# Designing a minibinder for a Pedobacter NTF2 fold protein

The target is an NTF2 fold domain-containing protein from Pedobacter, possibly a single domain of it.

Target sequence: MKKTALLSIMSITMLLLTSCQHSTEQKEWDVSQGYVPDSTTAVQIAQILFVRVYGEKVLEKKPFVATLKNGNVWVVEGTLKEQKGGVPHLEMQKSDGKIIYLIHGK

Starting minibinder: SEEEKMKKLILALIILIVKTLMEYKKEGGDKDPEYEKMVKTAFEYVTAIKKAIKNNAPLDTIVQIAQELITILMEILN

A model of the two together, with the target as the first chain:
């Protein structure tokens, strides 16, 4: 019973979350919001680069969280879980995806 | 604003999921070998959502973190 309630609440919440995303009818490339238009895209690009540079172990630092600096630079950081090891950090231009820098603390 | 209200609603729903996960323990959910992983992950993601809201992250950042948590939990429970 509680497992069914848990699954139901998660499903309803996922439906709500999906409805919060921009509905896009993507017939053609639309760059009006930049090449990296949203947080999801920023996180996906950053994760590819984190894994390429630091190996798959970097996935232990999930979630990777995107914030937008000055409306034009995505900052993507991992999450520190123990007090040790630092987190990966990437900055990237929203408009064209140019990587400004990529570092890992500690 | 409507965006800020939505961020708070999402956080409330994620907290409800965590509370329901903890109630799942009372029906033998903790016999699931991955129960402790589910709880640990849920608390880490709630913390990340709270921090993102405090730092004025855009709504789609909150949505992305919440969706990732639910995906992880559903994969474990299935």
């Amino acid at each position: 019973m509680k497992k069914t309630a848990l699954l139901s609440i998660m499903s309803i919440t996922m439906l709500l979350l999906t409805s919060c995303q921009h509905s896009t009818e993507q017939k053609e490339w639309d760059v009006s919001q930049g090449y990296v238009p949203d947080s999801t895209t920023a996180v996906q690009i950053a994760q590819i680069l984190f894994v390429r540079v630091y190996g798959e172990k970097v996935l232990e630092k999930k979630p990777f969280v995107a914030t937008l600096k000055n409306g034009n630079v995505w900052v993507v950081e991992g999450t520190l879980k123990e007090q040790k090891g630092g987190v990966p950090h990437l900055e990237m231009q929203k408009s064209d995806g140019k990587i400004i820098y990529l570092i890992h603390g500690k | 604003s409507e965006e800020e209200k939505m961020k708070k609603l999402i956080l409330a729903l994620i907290i409800l999921i965590v509370k329901t996960l903890m109630e799942y323990k009372k029906e033998g959910g903790d016999k699931d070998p991955e129960y402790e992983k589910m709880v640990k992950t849920a608390f880490e993601y709630v913390t990340a959502i709270k921090k993102a809201i405090k730092n004025n992250a855009p709504l789609d950042t909150i949505v992305q973190i919440a969706q990732e948590l639910i995906t992880i939990l559903m994969e474990i429970l299935n």

All structures and binding effects described here are computed, and however plausible, they remain unmeasured predictions.

## Step 1: Ala48 to Met, Val63 to Ile

These binder mutations are predicted to weaken binding greatly, so the starting design remains the current lead. Ala48, in the binder's helix 2, rests against target Pro63, while Val63, in helix 3, touches target Leu17. Both side chains grow, which could crowd the interface, but the variant has no reliable pose to show this.

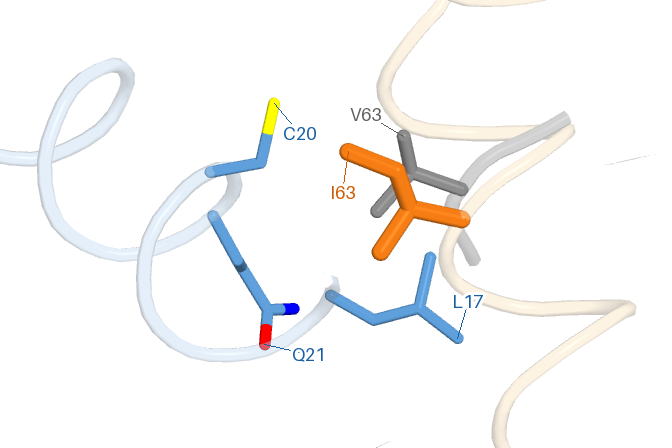
Val63 to Ile near target Leu17, Cys20 and Gln21, with the old side chain gray, the new one orange and target residues blue. The close-ups each come from a single predicted structure, whose polar contacts are dashed; the text goes by what most predictions agree on, which may be fewer bonds.

## Step 2: Tyr24 to His, Asp60 to Glu

The pair comes out behind in the prediction and is dropped. In helix 1, the smaller ring at position 24 leaves target Lys3 for Met1. The longer Glu60 keeps a hydrogen bond to the backbone of target Ser39 but loses the one to its side chain, and stays near the like charge of target Asp38. Either change could be costly.

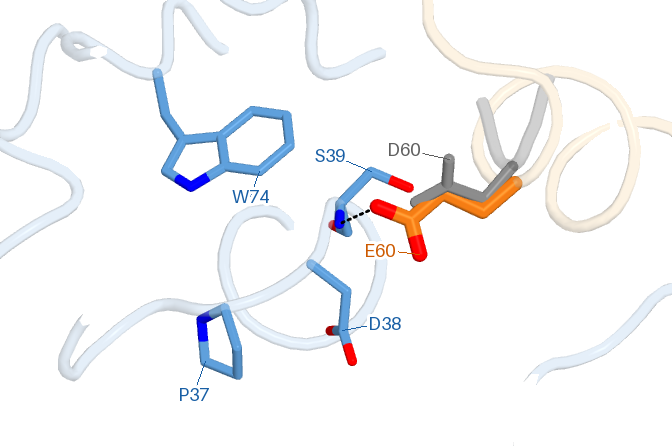
Asp60 to Glu beside target Asp38 and Ser39.

## Step 3: Leu13 to Phe, Ile17 to Met

Predicted binding is about unchanged, and the current lead stays. Along helix 1, Phe13 keeps target Thr13 and also reaches target Leu16, whereas Met17 keeps target Ile9 and Met10 but gives up Thr13. These hydrophobic exchanges may simply offset each other.

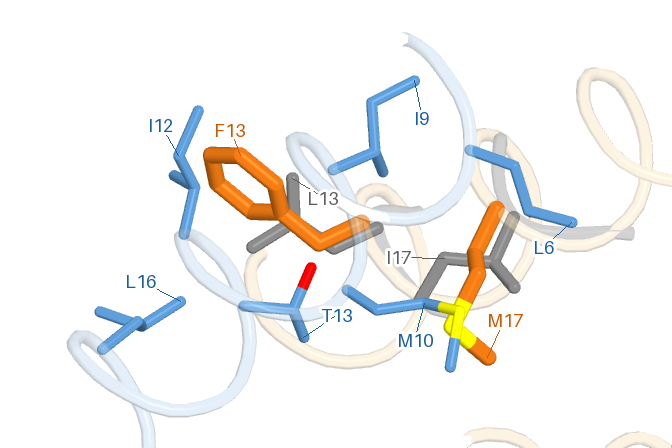
Leu13 to Phe and Ile17 to Met near target Ile9, Met10, Thr13 and Leu16.

## Step 4: Ile17 to Leu, Glu23 to Ala

This design is predicted to bind better and becomes the current lead. Leu17 retains only target Met10, and Ala23 grazes target Met1 where glutamate lay against Lys2. Binder Thr20 and Glu27 gain target Met1, and Tyr24 gains target Leu6, while contacts farther back along helix 1 disappear. Leucine and alanine both favor helices, which may help, but the contacts alone do not explain the gain.

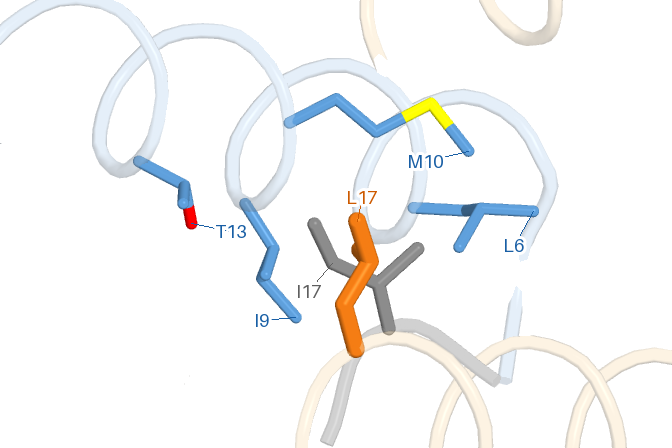
Ile17 to Leu among target Leu6, Ile9, Met10 and Thr13.

## Step 5: Ile10 to Arg, Leu17 to Val

The calculation strongly disfavors this variant, which is discarded without a dependable pose. Binder Ile10 meets target Leu17, and binder Leu17 meets target Met10. Arginine brings charge to a hydrophobic contact and valine shortens the reach, so either could loosen helix 1.

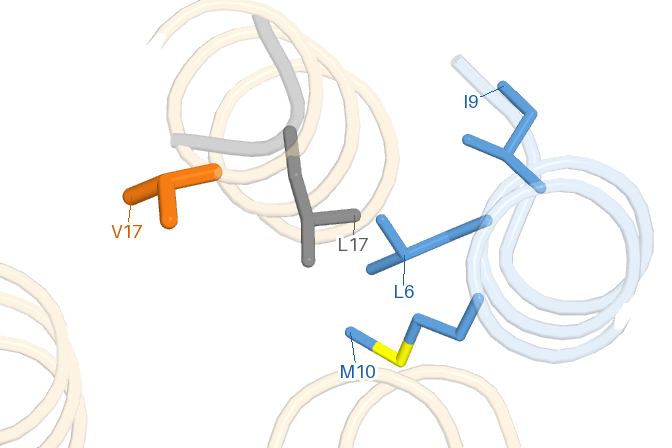
Leu17 to Val near target Leu6, Ile9 and Met10, overlaid on the earlier pose.

## Step 6: Val63 to Ile, Ile65 to Val, Leu73 to Gln, Leu77 to Ala

Together these helix 3 mutations are predicted to strengthen binding, and all are carried forward. Ile63 trades target Leu17 for Cys20 and keeps Gln21. Val65 keeps target Pro63 but releases target Val65, and Gln73 still touches target Met10. Ala77 sheds most of leucine's packing but retains target Leu7 and a backbone hydrogen bond to target Lys3.

Binder Asp32 also gains a salt bridge to that lysine, perhaps helped by the trimmed helix end. No mutation can take sole credit, but Ile63 is tolerated here, casting suspicion on Met48 in step 1.

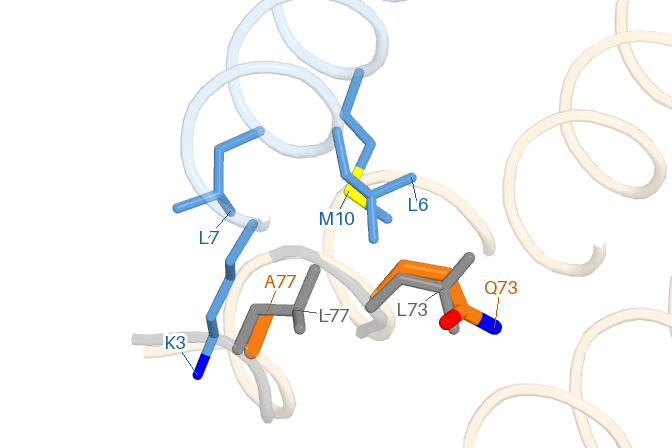
Leu73 to Gln and Leu77 to Ala near target Lys3, Leu6, Leu7 and Met10.

## Step 7: Val18 to Leu, Gln64 to Leu

The prediction puts this pair ahead, making it the current lead. Gln64 lay against target Thr40, whereas Leu64 meets target Val43, a good hydrophobic match. Binder Lys40 also gains a salt bridge to target Glu82. Position 18 has no steady target contact before or after, so any contribution is probably indirect.

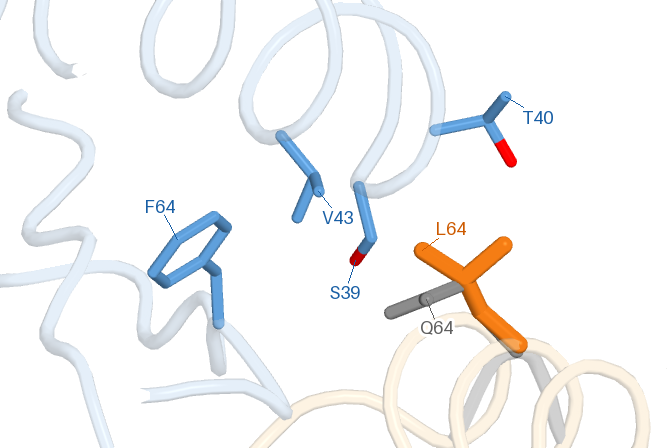
Gln64 to Leu near target Ser39, Thr40, Val43 and Phe64.

## Step 8: Leu21 to Tyr, Tyr45 to Arg

By the model, this variant is far less likely to bind, and it is set aside. Binder Leu21 touches target Leu6, and Tyr45 lies against target Pro63. Tyrosine may be too bulky at position 21, while arginine removes an aromatic face suited to proline. The new pose is too uncertain to decide.

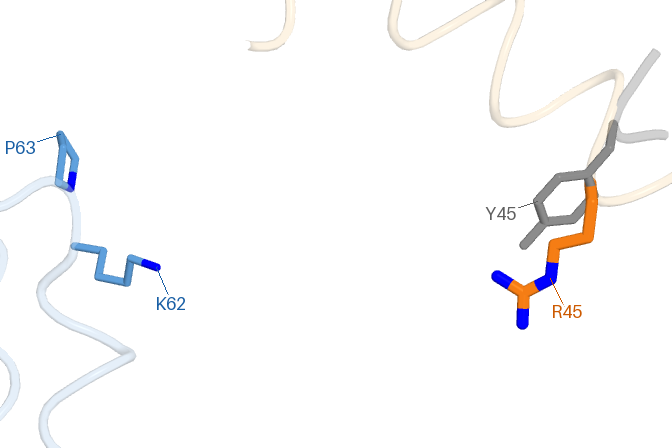
Tyr45 to Arg beside target Lys62 and Pro63.

## Step 9: Tyr45 to Pro, Thr61 to Arg

Predicted binding weakens sharply, with no credible pose, and the current lead stands. Proline removes the ring facing target Pro63 and may distort helix 2. Thr61 hydrogen-bonds to target Ser39 and the backbone of target Ala66, a short-range arrangement that arginine is unlikely to reproduce.

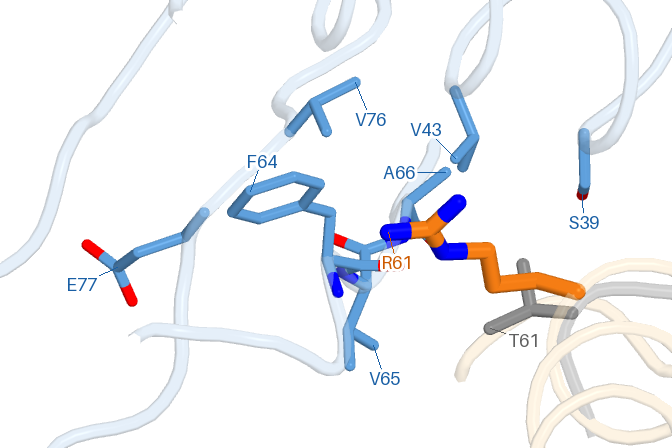
Thr61 to Arg near target Ser39 and Ala66, overlaid on the earlier pose.

## Step 10: Glu44 to Asp, Ile63 to Met

Both are dropped after coming out far behind in the prediction. Binder Glu44 lies along target Lys81 and forms a salt bridge that the shorter aspartate may not reach. Flexible methionine may fit target Cys20 and Gln21 less well than isoleucine. Without a trustworthy pose, neither explanation is established.

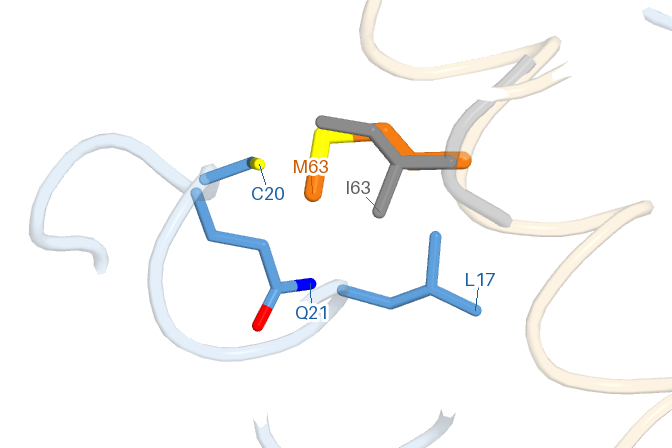
Ile63 to Met near target Leu17, Cys20 and Gln21, overlaid on the earlier pose.

## Step 11: Glu68 to Ile, Ile70 to Thr

The pair is heavily disfavored by the calculation and is not kept. No reliable pose emerges. Isoleucine cannot replace the salt bridge from Glu68 to target Lys62, and threonine offers less hydrophobic surface where Ile70 nestles among target Met10, Thr13 and Met14.

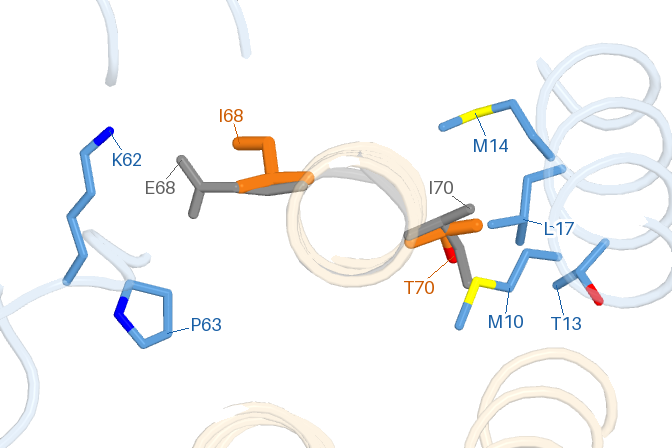
Glu68 to Ile and Ile70 to Thr with target Lys62, Met10, Thr13 and Met14, overlaid on the earlier pose.

## Step 12: Glu44 to Lys, Asn56 to Asp, Val65 to Ile, Glu68 to Thr

This combination is predicted to bind far worse and is abandoned, its pose unresolved. The likeliest cause is losing the acids that pair with target Lys81 and Lys62, with Lys44 adding possible repulsion. Loop residue Asn56 has no steady target contact, and Ile65 merely restores the starting residue beside target Pro63.

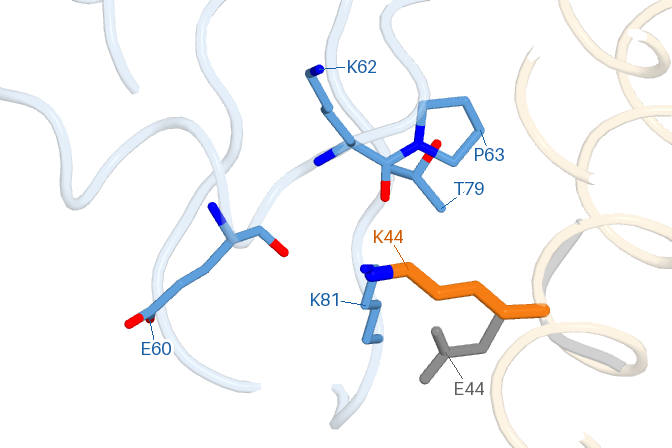
Glu44 to Lys near target Lys62, Thr79 and Lys81, overlaid on the earlier pose.

## Step 13: Tyr24 to Lys, Ala66 to Val

The model finds binding much less likely and cannot place the binder reliably, so the current lead holds. Tyr24 covers target Lys3 and Leu6, and lysine would replace its ring with a positive charge beside another. Valine adds bulk against target Leu17 and suits helices less than alanine.

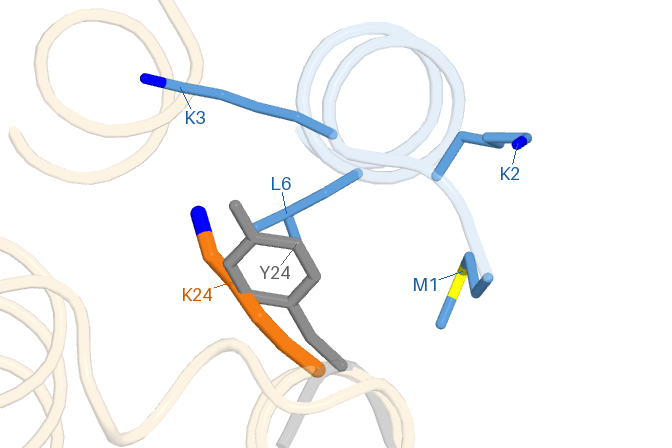
Tyr24 to Lys near target Lys3 and Leu6, overlaid on the earlier pose.

## Step 14: Asp60 to Val, Thr61 to Ala, Ala66 to Met, Ile70 to Met

These mutations fall far behind in the prediction, and none is retained. Val60 and Ala61 remove polar groups beside target Ser39, including the hydrogen-bonding hydroxyl of Thr61. The methionines would reshape the packing against target Leu17, Met10, Thr13 and Met14. With no settled pose, the causes cannot be separated.

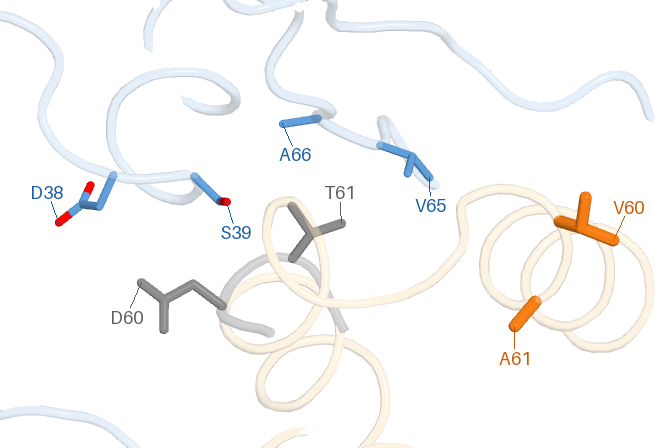
Asp60 to Val and Thr61 to Ala near target Ser39 and Ala66, overlaid on the earlier pose.

## Step 15: Val65 to Trp, Ala77 to Val

A large weakening of binding is predicted, with no convincing pose, and the pair is rejected. Tryptophan may overfill the space beside target Pro63, where valine and isoleucine both fit. Size alone is a poor explanation at position 77, next to target Leu7, since leucine once fitted there.

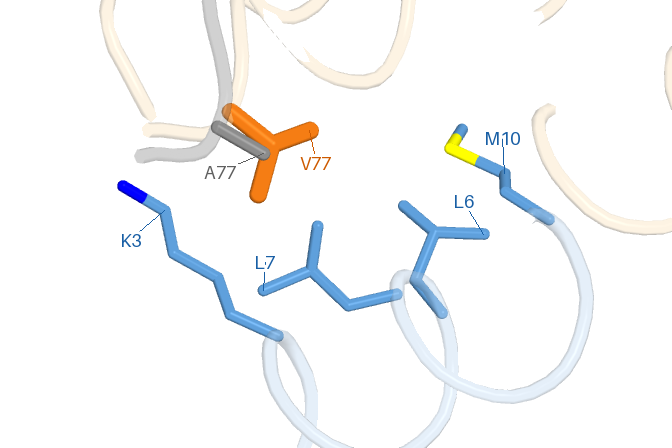
Ala77 to Val near target Lys3, Leu6, Leu7 and Met10.

## Step 16: Leu21 to Lys, Glu44 to Asp

The calculation greatly favors the current lead over this variant, whose pose is uncertain. Lys21 puts charge at the hydrophobic contact with target Leu6, and Asp44 again shortens the partner of target Lys81. Aspartate shares in the predicted losses here and in step 10, but is never tested alone.

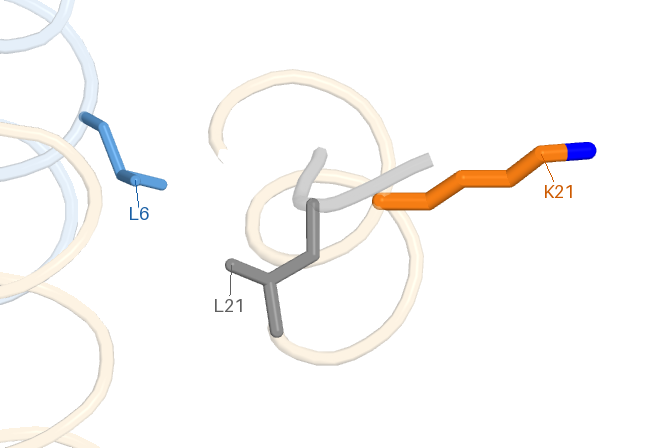
Leu21 to Lys beside target Leu6, overlaid on the earlier pose.

## Step 17: Glu34 to Lys, Leu64 to Lys, Ala66 to Ile, Gln67 to Lys

The variant is predicted to bind much worse and is not adopted. Lys34 brings like charge near target Lys3, where glutamate had no steady contact, and Lys64 leaves target Val43 for Thr40. Ile66 still touches target Leu17. Lys67 keeps glutamine's contacts with target Met14, Leu17 and Gln21 and adds a hydrogen bond to target Thr18. Repulsion and lost packing, including that of binder Ile10 and Leu21, probably outweigh this addition.

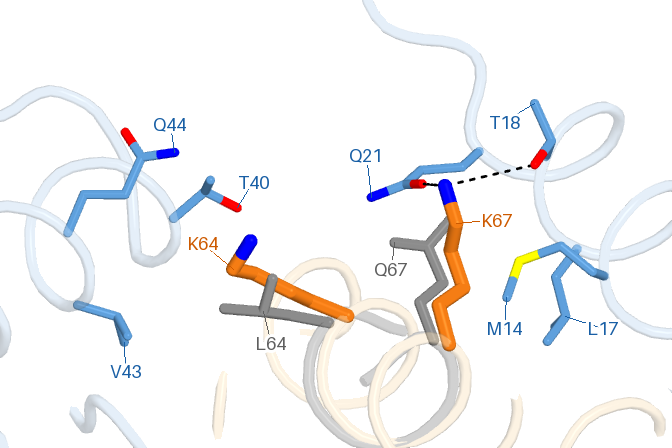
Leu64 to Lys and Gln67 to Lys near target Thr18, Gln21, Thr40 and Val43.

## What the target wants

The best design is the lead from step 7, which also carries the mutations of steps 4 and 6. It is predicted to bind far better than the start, with a confidently modelled interface.

Final sequence: SEEEKMKKLILALIILLLKTLMAYKKEGGDKDPEYEKMVKTAFEYVTAIKKAIKNNAPLDTIILVAQELITIQMEIAN

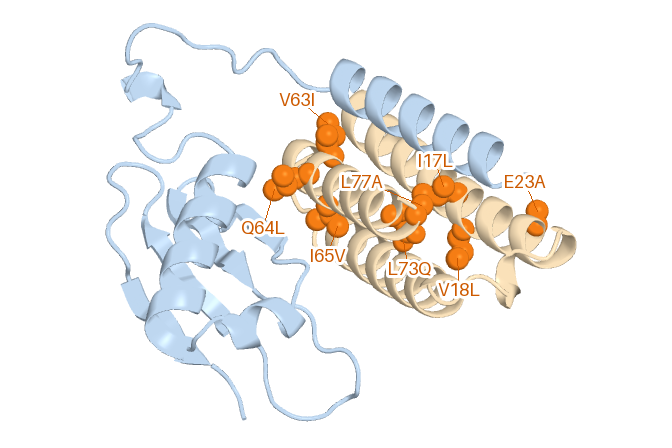
The final complex, with the target pale blue, the binder pale orange and the changed side chains as orange spheres.

The predictions favor hydrophobic binder residues along the target's first helix: Ile10 and Ala66 at target Leu17, Leu21 and Tyr24 at Leu6, and Ile70 between Met10 and Met14. Binder Tyr45, with compact Ala48 and Val65, surrounds target Pro63, while binder Leu64 meets target Val43.

They also favor a short hydrogen-bonding side chain at binder position 61, for target Ser39 and Ala66, and acids at binder positions 32, 44 and 68, facing target Lys3, Lys81 and Lys62.

Since mutations always come in groups, individual preferences are inferences. The predictions argue against charge on hydrophobic contacts, added bulk around target Pro63, shortening or removing the salt-bridging glutamates, and positive charge near the target's lysines.